# A nanobody interface with a Rap1a domain-containing protein

Target, a Rap1a immunity protein domain-containing protein from Sinorhizobium sp. GL28: MKSIILAASMLTTLPSISLAEFIDGNEIYKRCEGPNAVSVATYAMGVADTYDLLVRYEKTTPFFCIPLQVSARQLKDVMCRYLREHPENRQQGAAGLGAVAFREAWPCS

Starting binder, a nanobody (VHH): EVQLQASGGGLVQAGGSLRLSCAASRSLSSLLVTGWYRQAPGKQRELVASIFVDGGTHYPDSVKGRFAISRDNAENTVYLQMNSLKPEDTAVYYCNTLTFDLMEFWGQGTQVTVSS

Predicted complex (target, then binder):
Amino acid sequence: MKSIILAASMLTTLPSISLAEFIDGNEIYKRCEGPNAVSVATYAMGVADTYDLLVRYEKTTPFFCIPLQVSARQLKDVMCRYLREHPENRQQGAAGLGAVAFREAWPCS
Amino acid sequence: EVQLQASGGGLVQAGGSLRLSCAASRSLSSLLVTGWYRQAPGKQRELVASIFVDGGTHYPDSVKGRFAISRDNAENTVYLQMNSLKPEDTAVYYCNTLTFDLMEFWGQGTQVTVSS
């Protein structure tokens, strides 16, 4: 009986979790500058995949045109460079900032 | 939340011009892309013009050279200049925006009628 109470007490020390937050450029830039750079590559792939799906499914003009051989590390490098060079935009949603970064690097002809 | 107010529609003779306005409730620099769509009765809604946050524009072939999208950041307003209007341009015109969080918002429609 008392062992179960101890397990419940440990859960109350965790910080609050927000389930409906959108990540912004300040958070991604912080990750660019620290040990979590791999999470930026994963996020950037997610942004690119989402826009590719929207183009294919909705038949809309793409915002950017990433070449087939571009790696996840290149996507990270492009997004992090954009955020480094544009501190004035970091408060904006990271998905849109990723799209702007990719459009700057790989415009469609 | 973005509120968009479209205005400037009306009745115009073929060959005439109209200018539509779309006033946004927040800074245009916070909007990834803003554009105009139109829908004629019995037809699918179609893109007419878009302007990206970097100022880049896009037009389908049906309006290219006749329509011009622009913006005024001080007034938080996007404009559609429609020239050389044809009866087939008759539709309800809607402005729309996509935010940096990929959230889509629509304005109310404004009717454009081009008589022959």

The site comprised two helical stretches of the target, around Tyr51 and Gly96, and neighbouring loops bearing Phe22, Phe63 and Gln92. Much of it was nonpolar, with positive charges at Lys59 and Arg103. All three binding loops of the nanobody, CDR1, CDR2 and CDR3, reached this surface. Residues are numbered sequentially along each chain, not by an antibody convention. All structures and outcomes described here were computed, and none was measured in the laboratory.

## The surface around target Val100 and Arg103

The first design carried Val53→Met in CDR2, where the valine only grazed target Val100. It ranked worse than the starting nanobody. Methionine made the same marginal contact, so its extra length gained nothing, but the contacts did not explain the decline.

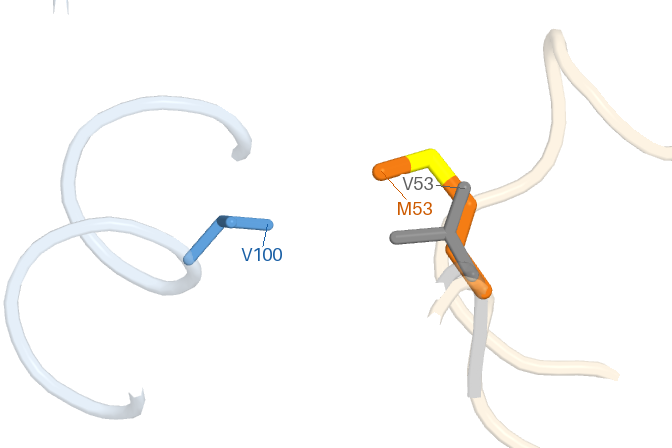
Val53→Met beside target Val100, with the old side chain in gray, the new one in orange and the target in blue. The close-ups each come from a single predicted structure, whose polar contacts are dashed; the description keeps to bonds found in a majority of the models.

Phe52→Trp/Asp54→Glu/Phe100→Met altered two loops together. Binder Phe52 had rested against target Phe63 and Arg103, and Asp54 had formed a salt bridge with that arginine. Binder Phe100 had lain across target Gln92, Gly93, Gly96, Leu97 and Val100, with a hydrogen bond between its backbone and that of Gly96. Predicted affinity decreased sharply. The complex could not be modelled reliably, and the loss could not be assigned to any one replacement.

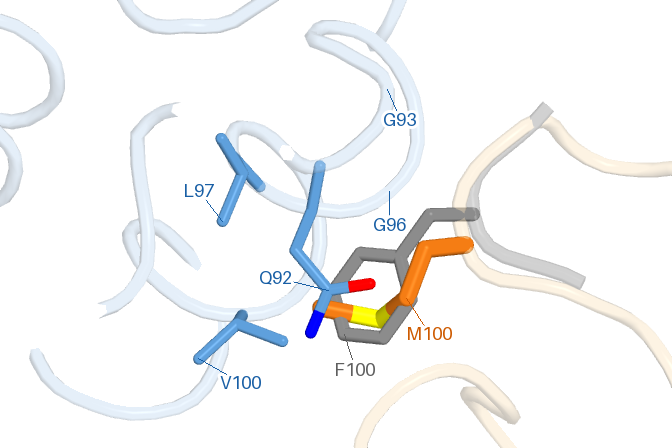
Phe100→Met, superimposed on the earlier pose, with target Gln92, Gly93, Gly96, Leu97 and Val100.

In CDR1, Leu32→Trp replaced a side chain that touched target Phe63 and Gly96. This design ranked far worse, and its position on the target was uncertain. The rigid indole was probably too large for the space that leucine occupied.

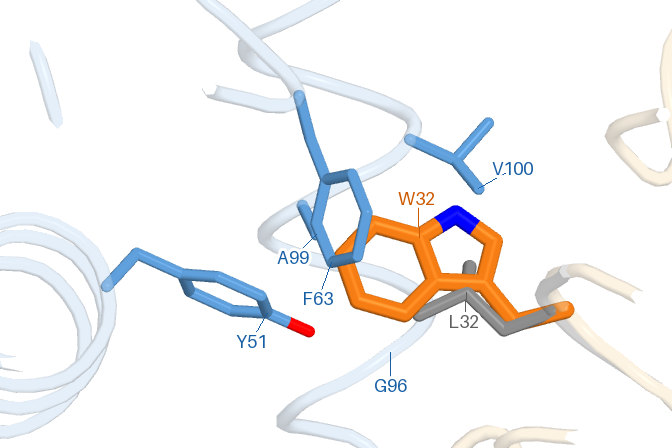
Leu32→Trp, superimposed on the earlier pose, among target Tyr51, Phe63, Gly96, Ala99 and Val100.

Gly56→Thr added a side chain where CDR2 had only brushed target Arg103. Predicted affinity decreased. The threonine lay against the arginine and hydrogen-bonded to it, and binder Asp54 gained contact with target Phe63. However, binder Phe52 and Asp54 lost their packing against Arg103, and binder Leu32 lost contact with Phe63. The new interactions apparently displaced more valuable ones.

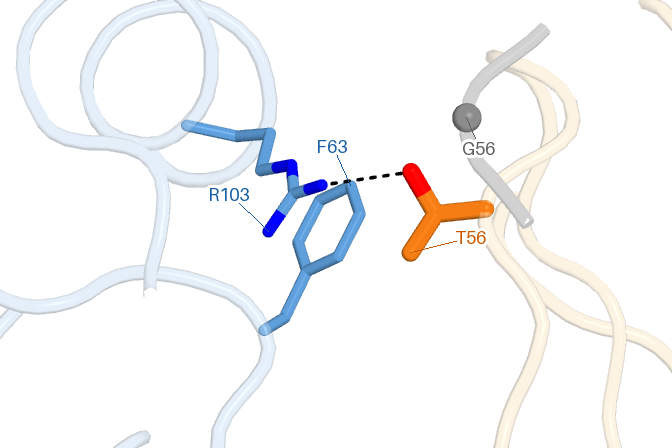
Gly56→Thr with target Phe63 and Arg103.

Leu32→Trp/Asp54→Tyr/Asp101→Gly involved all three loops. The leucine had contacted target Phe63 and Gly96, the first aspartate had paired with target Arg103, and the second had leaned on target Phe22. The combination ranked far worse and gave no dependable model of the complex. Since the tryptophan alone had caused a large loss, little could be learned about its companions.

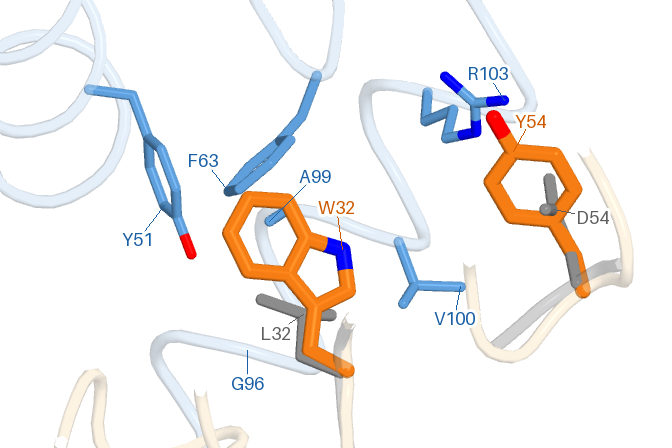
Leu32→Trp and Asp54→Tyr, superimposed on the earlier pose, with target residues including Phe63, Gly96 and Arg103.

## Contacts near target Phe22 and the Gln92–Arg103 stretch

Asp101→Asn removed the charge from the CDR3 residue lying against target Phe22. The ranking was essentially unchanged, and the starting nanobody remained the best design so far. Asparagine kept the contact, suggesting that a negative charge mattered little there.

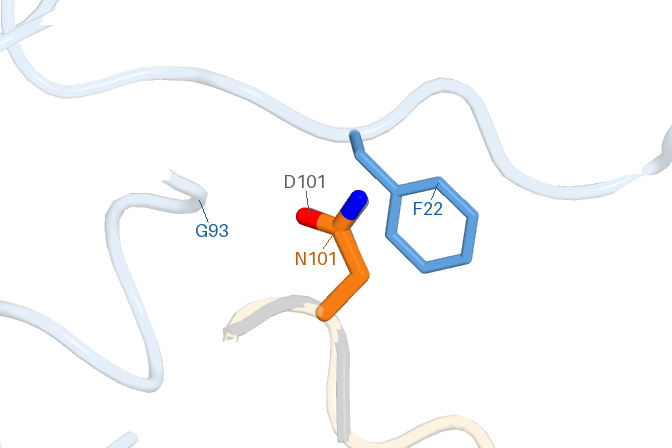
Asp101→Asn with target Phe22 and Gly93.

Next came Ser29→Ala/Phe52→Asn/Asp54→Lys. The serine's backbone had hydrogen-bonded to target Gln92, the phenylalanine had touched target Phe63 and Arg103, and the aspartate had paired with that arginine. Predicted affinity decreased greatly, and no binding orientation could be trusted. Losing an aromatic ring and placing a positive charge beside arginine were both plausible causes, although this design did not separate them.

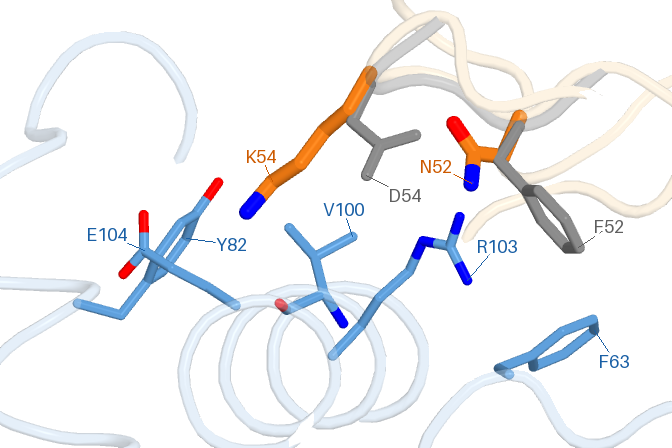
Phe52→Asn and Asp54→Lys, superimposed on the earlier pose, with target residues including Phe63, Val100 and Arg103.

Leu102→Val shortened a CDR3 side chain that sat on target Ala95. The design ranked about level with the start and was not kept. Valine made only glancing contact with target Leu54 and Ala95, which implied that leucine's longer reach had contributed little.

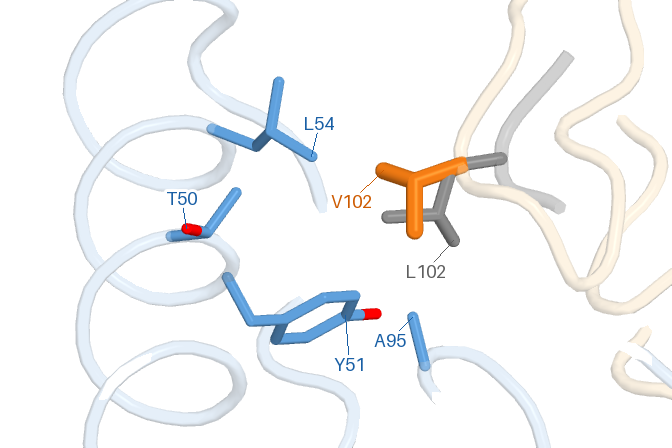
Leu102→Val with target Thr50, Tyr51, Leu54 and Ala95.

Ser29→Asn changed the CDR1 residue that hydrogen-bonded to target Gln92. Predicted affinity stayed about the same, and serine was retained. The bond survived, presumably because it came from the binder's main chain, which either residue could supply.

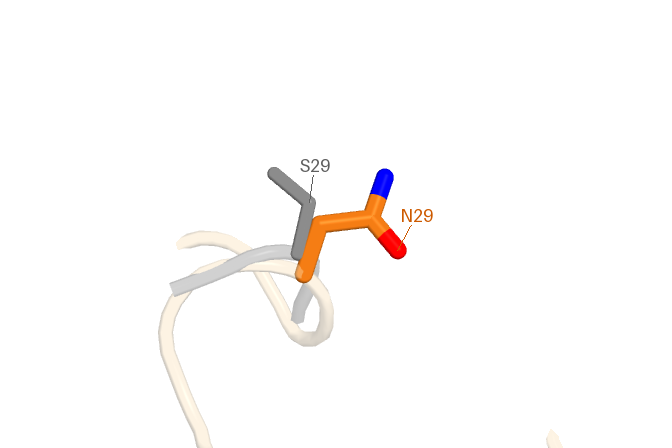
Ser29→Asn, with no target residue near enough to be drawn.

Phe100→Val replaced the CDR3 ring that covered target Gln92, Gly93, Gly96, Leu97 and Val100. The result ranked far worse, with no reliable placement on the target. Glycines leave a helix backbone exposed, offering a flat patch that suits an aromatic ring. A short, branched valine probably could not span it.

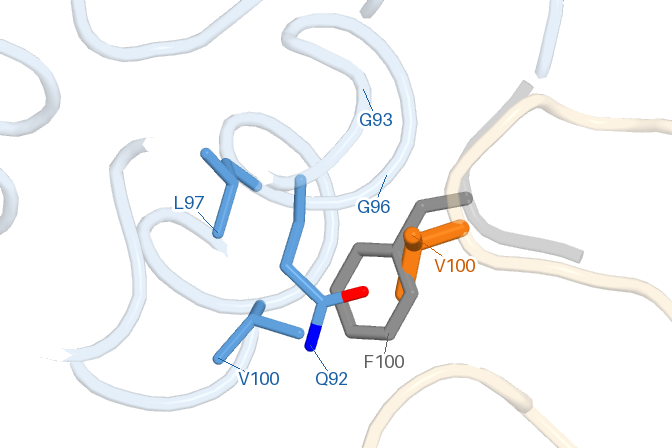
Phe100→Val, superimposed on the earlier pose, with target Gln92, Gly93, Gly96, Leu97 and Val100.

## The target's Phe63 loop and Tyr51 helix

In Ser30→Gln/His58→Lys/Asp101→Asn, the original residues had respectively skimmed target Gln92, rested on target Thr61 and touched target Phe22. Predicted affinity increased, and all three replacements were carried forward in the best design so far. Binder Lys58 reached target Phe63 as well as Thr61, while the other two positions kept their contacts. Lysine's long hydrocarbon stem can lie against a ring, which may have helped. The asparagine had been neutral alone, but neither the lysine nor the glutamine was tested separately, so the gain belonged to the combination.

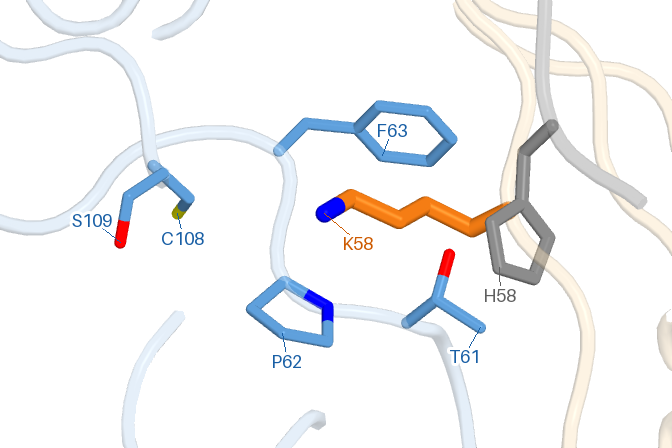
His58→Lys with target Thr61, Pro62, Phe63, Cys108 and Ser109.

On that background, Val33→Ile added one carbon to a CDR1 side chain in contact with target Phe63. It ranked better and was kept. Isoleucine maintained that contact and also reached target Tyr51, probably filling a small nonpolar gap beside the two rings while preserving valine's branched shape.

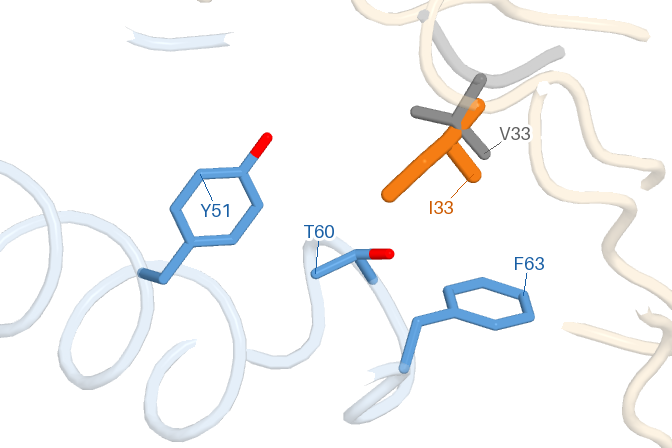
Val33→Ile with target Tyr51, Thr60 and Phe63.

Leu102→Phe changed a CDR3 residue that by then touched target Thr50 and Ala95. Predicted affinity increased, making this the best design so far. The ring contacted target Val47, Thr50, Tyr51 and Leu54 on one helical stretch and Ala95 and Ala99 on the other. Leucine and valine had ranked alike, perhaps because neither filled this hydrophobic recess, whereas phenylalanine bridged its walls. The gain came even though binder Arg45 now lay near another positive charge, target Lys59.

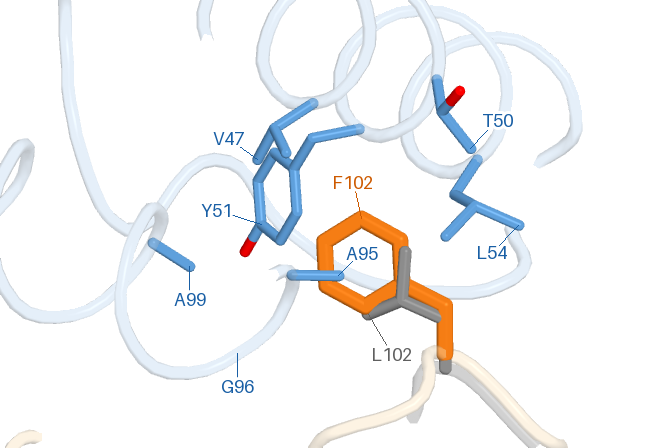
Leu102→Phe among target Val47, Thr50, Tyr51, Leu54, Ala95, Gly96 and Ala99.

## Polar partners of target Arg103, Lys59 and Phe22

Asp54→Gly removed the CDR2 side chain that lay against target Arg103 and formed a salt bridge with it. The design ranked far worse than the best design so far, and its binding geometry was left uncertain. Loss of the charge pair was a likely cause, perhaps compounded by a more flexible loop. Whether charge alone sufficed remained open, because glutamate had appeared there only in an unfavorable combination.

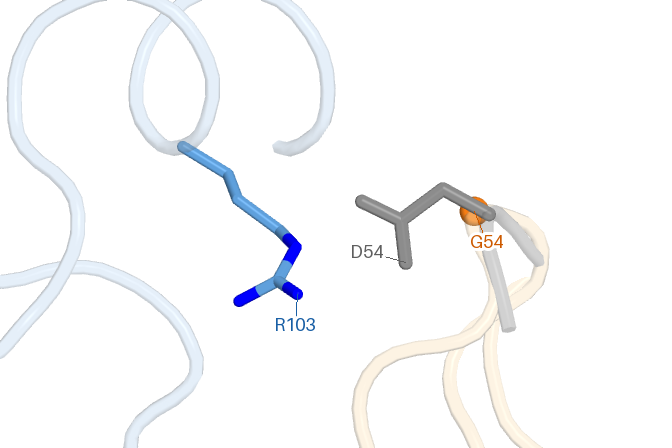
Asp54→Gly, superimposed on the earlier pose, with target Arg103.

Glu104→Pro removed a CDR3 carboxylate that formed a salt bridge with target Lys59. Predicted affinity increased, and the replacement was adopted. Proline made no persistent contact with the target. Binder Arg45 was no longer close to target Lys59, and binder Leu47 lost its contact with target Thr61. Relief of charge repulsion, or stiffening of CDR3 by proline, may have outweighed the lost interactions. A salt bridge can be worth little once the cost of stripping water from its charges is paid.

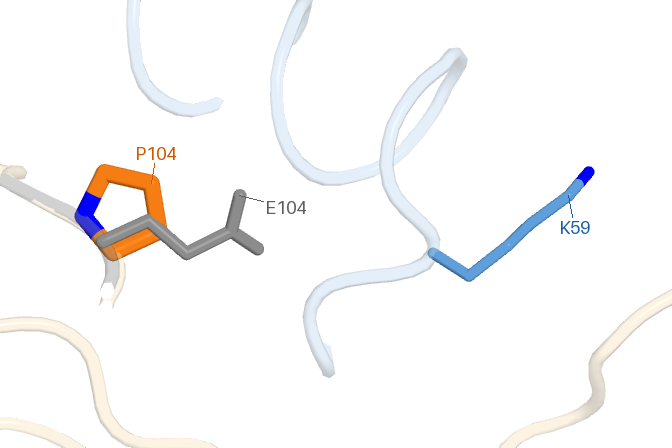
Glu104→Pro with target Lys59.

Asn101→Gly took away the CDR3 side chain resting on target Phe22. This design ranked far worse, so asparagine stayed. The glycine backbone formed a hydrogen bond to target Glu21, and binder Met103 moved from target Phe22 to Leu19. Elsewhere, hydrogen bonds from binder Tyr37 to the backbone of target Lys59 and from binder Ser50 to target Thr61 disappeared. Aspartate and asparagine had served about equally, so a side chain against Phe22 probably helped to keep the nanobody seated.

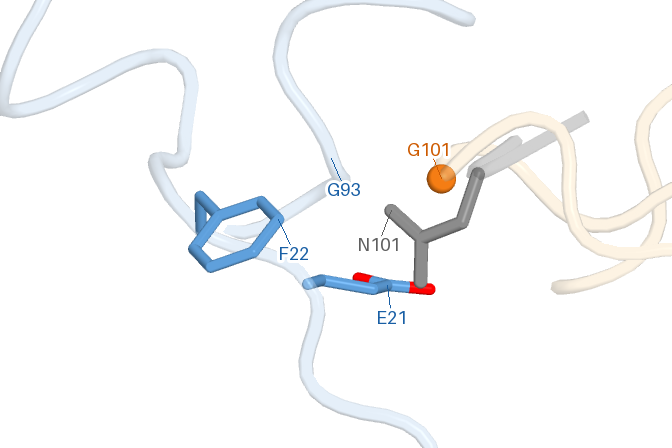
Asn101→Gly with target Glu21, Phe22 and Gly93.

## The interface as a whole

The best design overall carried Ser30→Gln/Val33→Ile/His58→Lys/Asp101→Asn/Leu102→Phe/Glu104→Pro. It ranked far better than the starting nanobody, and its interface was predicted with confidence.

Final sequence: EVQLQASGGGLVQAGGSLRLSCAASRSLSQLLITGWYRQAPGKQRELVASIFVDGGTKYPDSVKGRFAISRDNAENTVYLQMNSLKPEDTAVYYCNTLTFNFMPFWGQGTQVTVSS

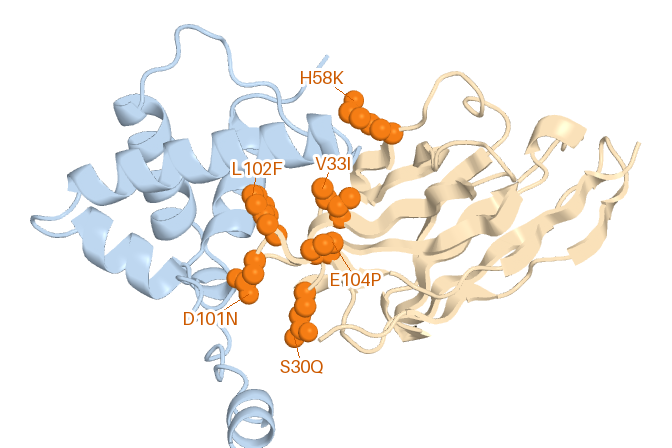
The final complex, with the target in pale blue, the binder in pale orange and the side chains that differ from the start as orange spheres.

The predictions favored a closely fitted hydrophobic centre. Binder Phe100 covered the patch around target Gly96, Phe102 spanned the two helical stretches, and Ile33 reached both Tyr51 and Phe63 of the target. Binder position 32 suited leucine much better than tryptophan. In CDR2, the favored arrangement paired Asp54 with target Arg103 and placed Phe52 and Lys58 against target Phe63, although those last two were never varied alone. In CDR3, position 101 accepted aspartate or asparagine against target Phe22, and position 104 did better with proline than with a charge partner for target Lys59.

The predictions argued against a very bulky residue at binder position 32, a small one such as valine at 100, and glycine at 54 or 101. They also disfavored methionine at 53 and threonine at 56, where a new hydrogen bond came at the expense of the existing packing around target Arg103.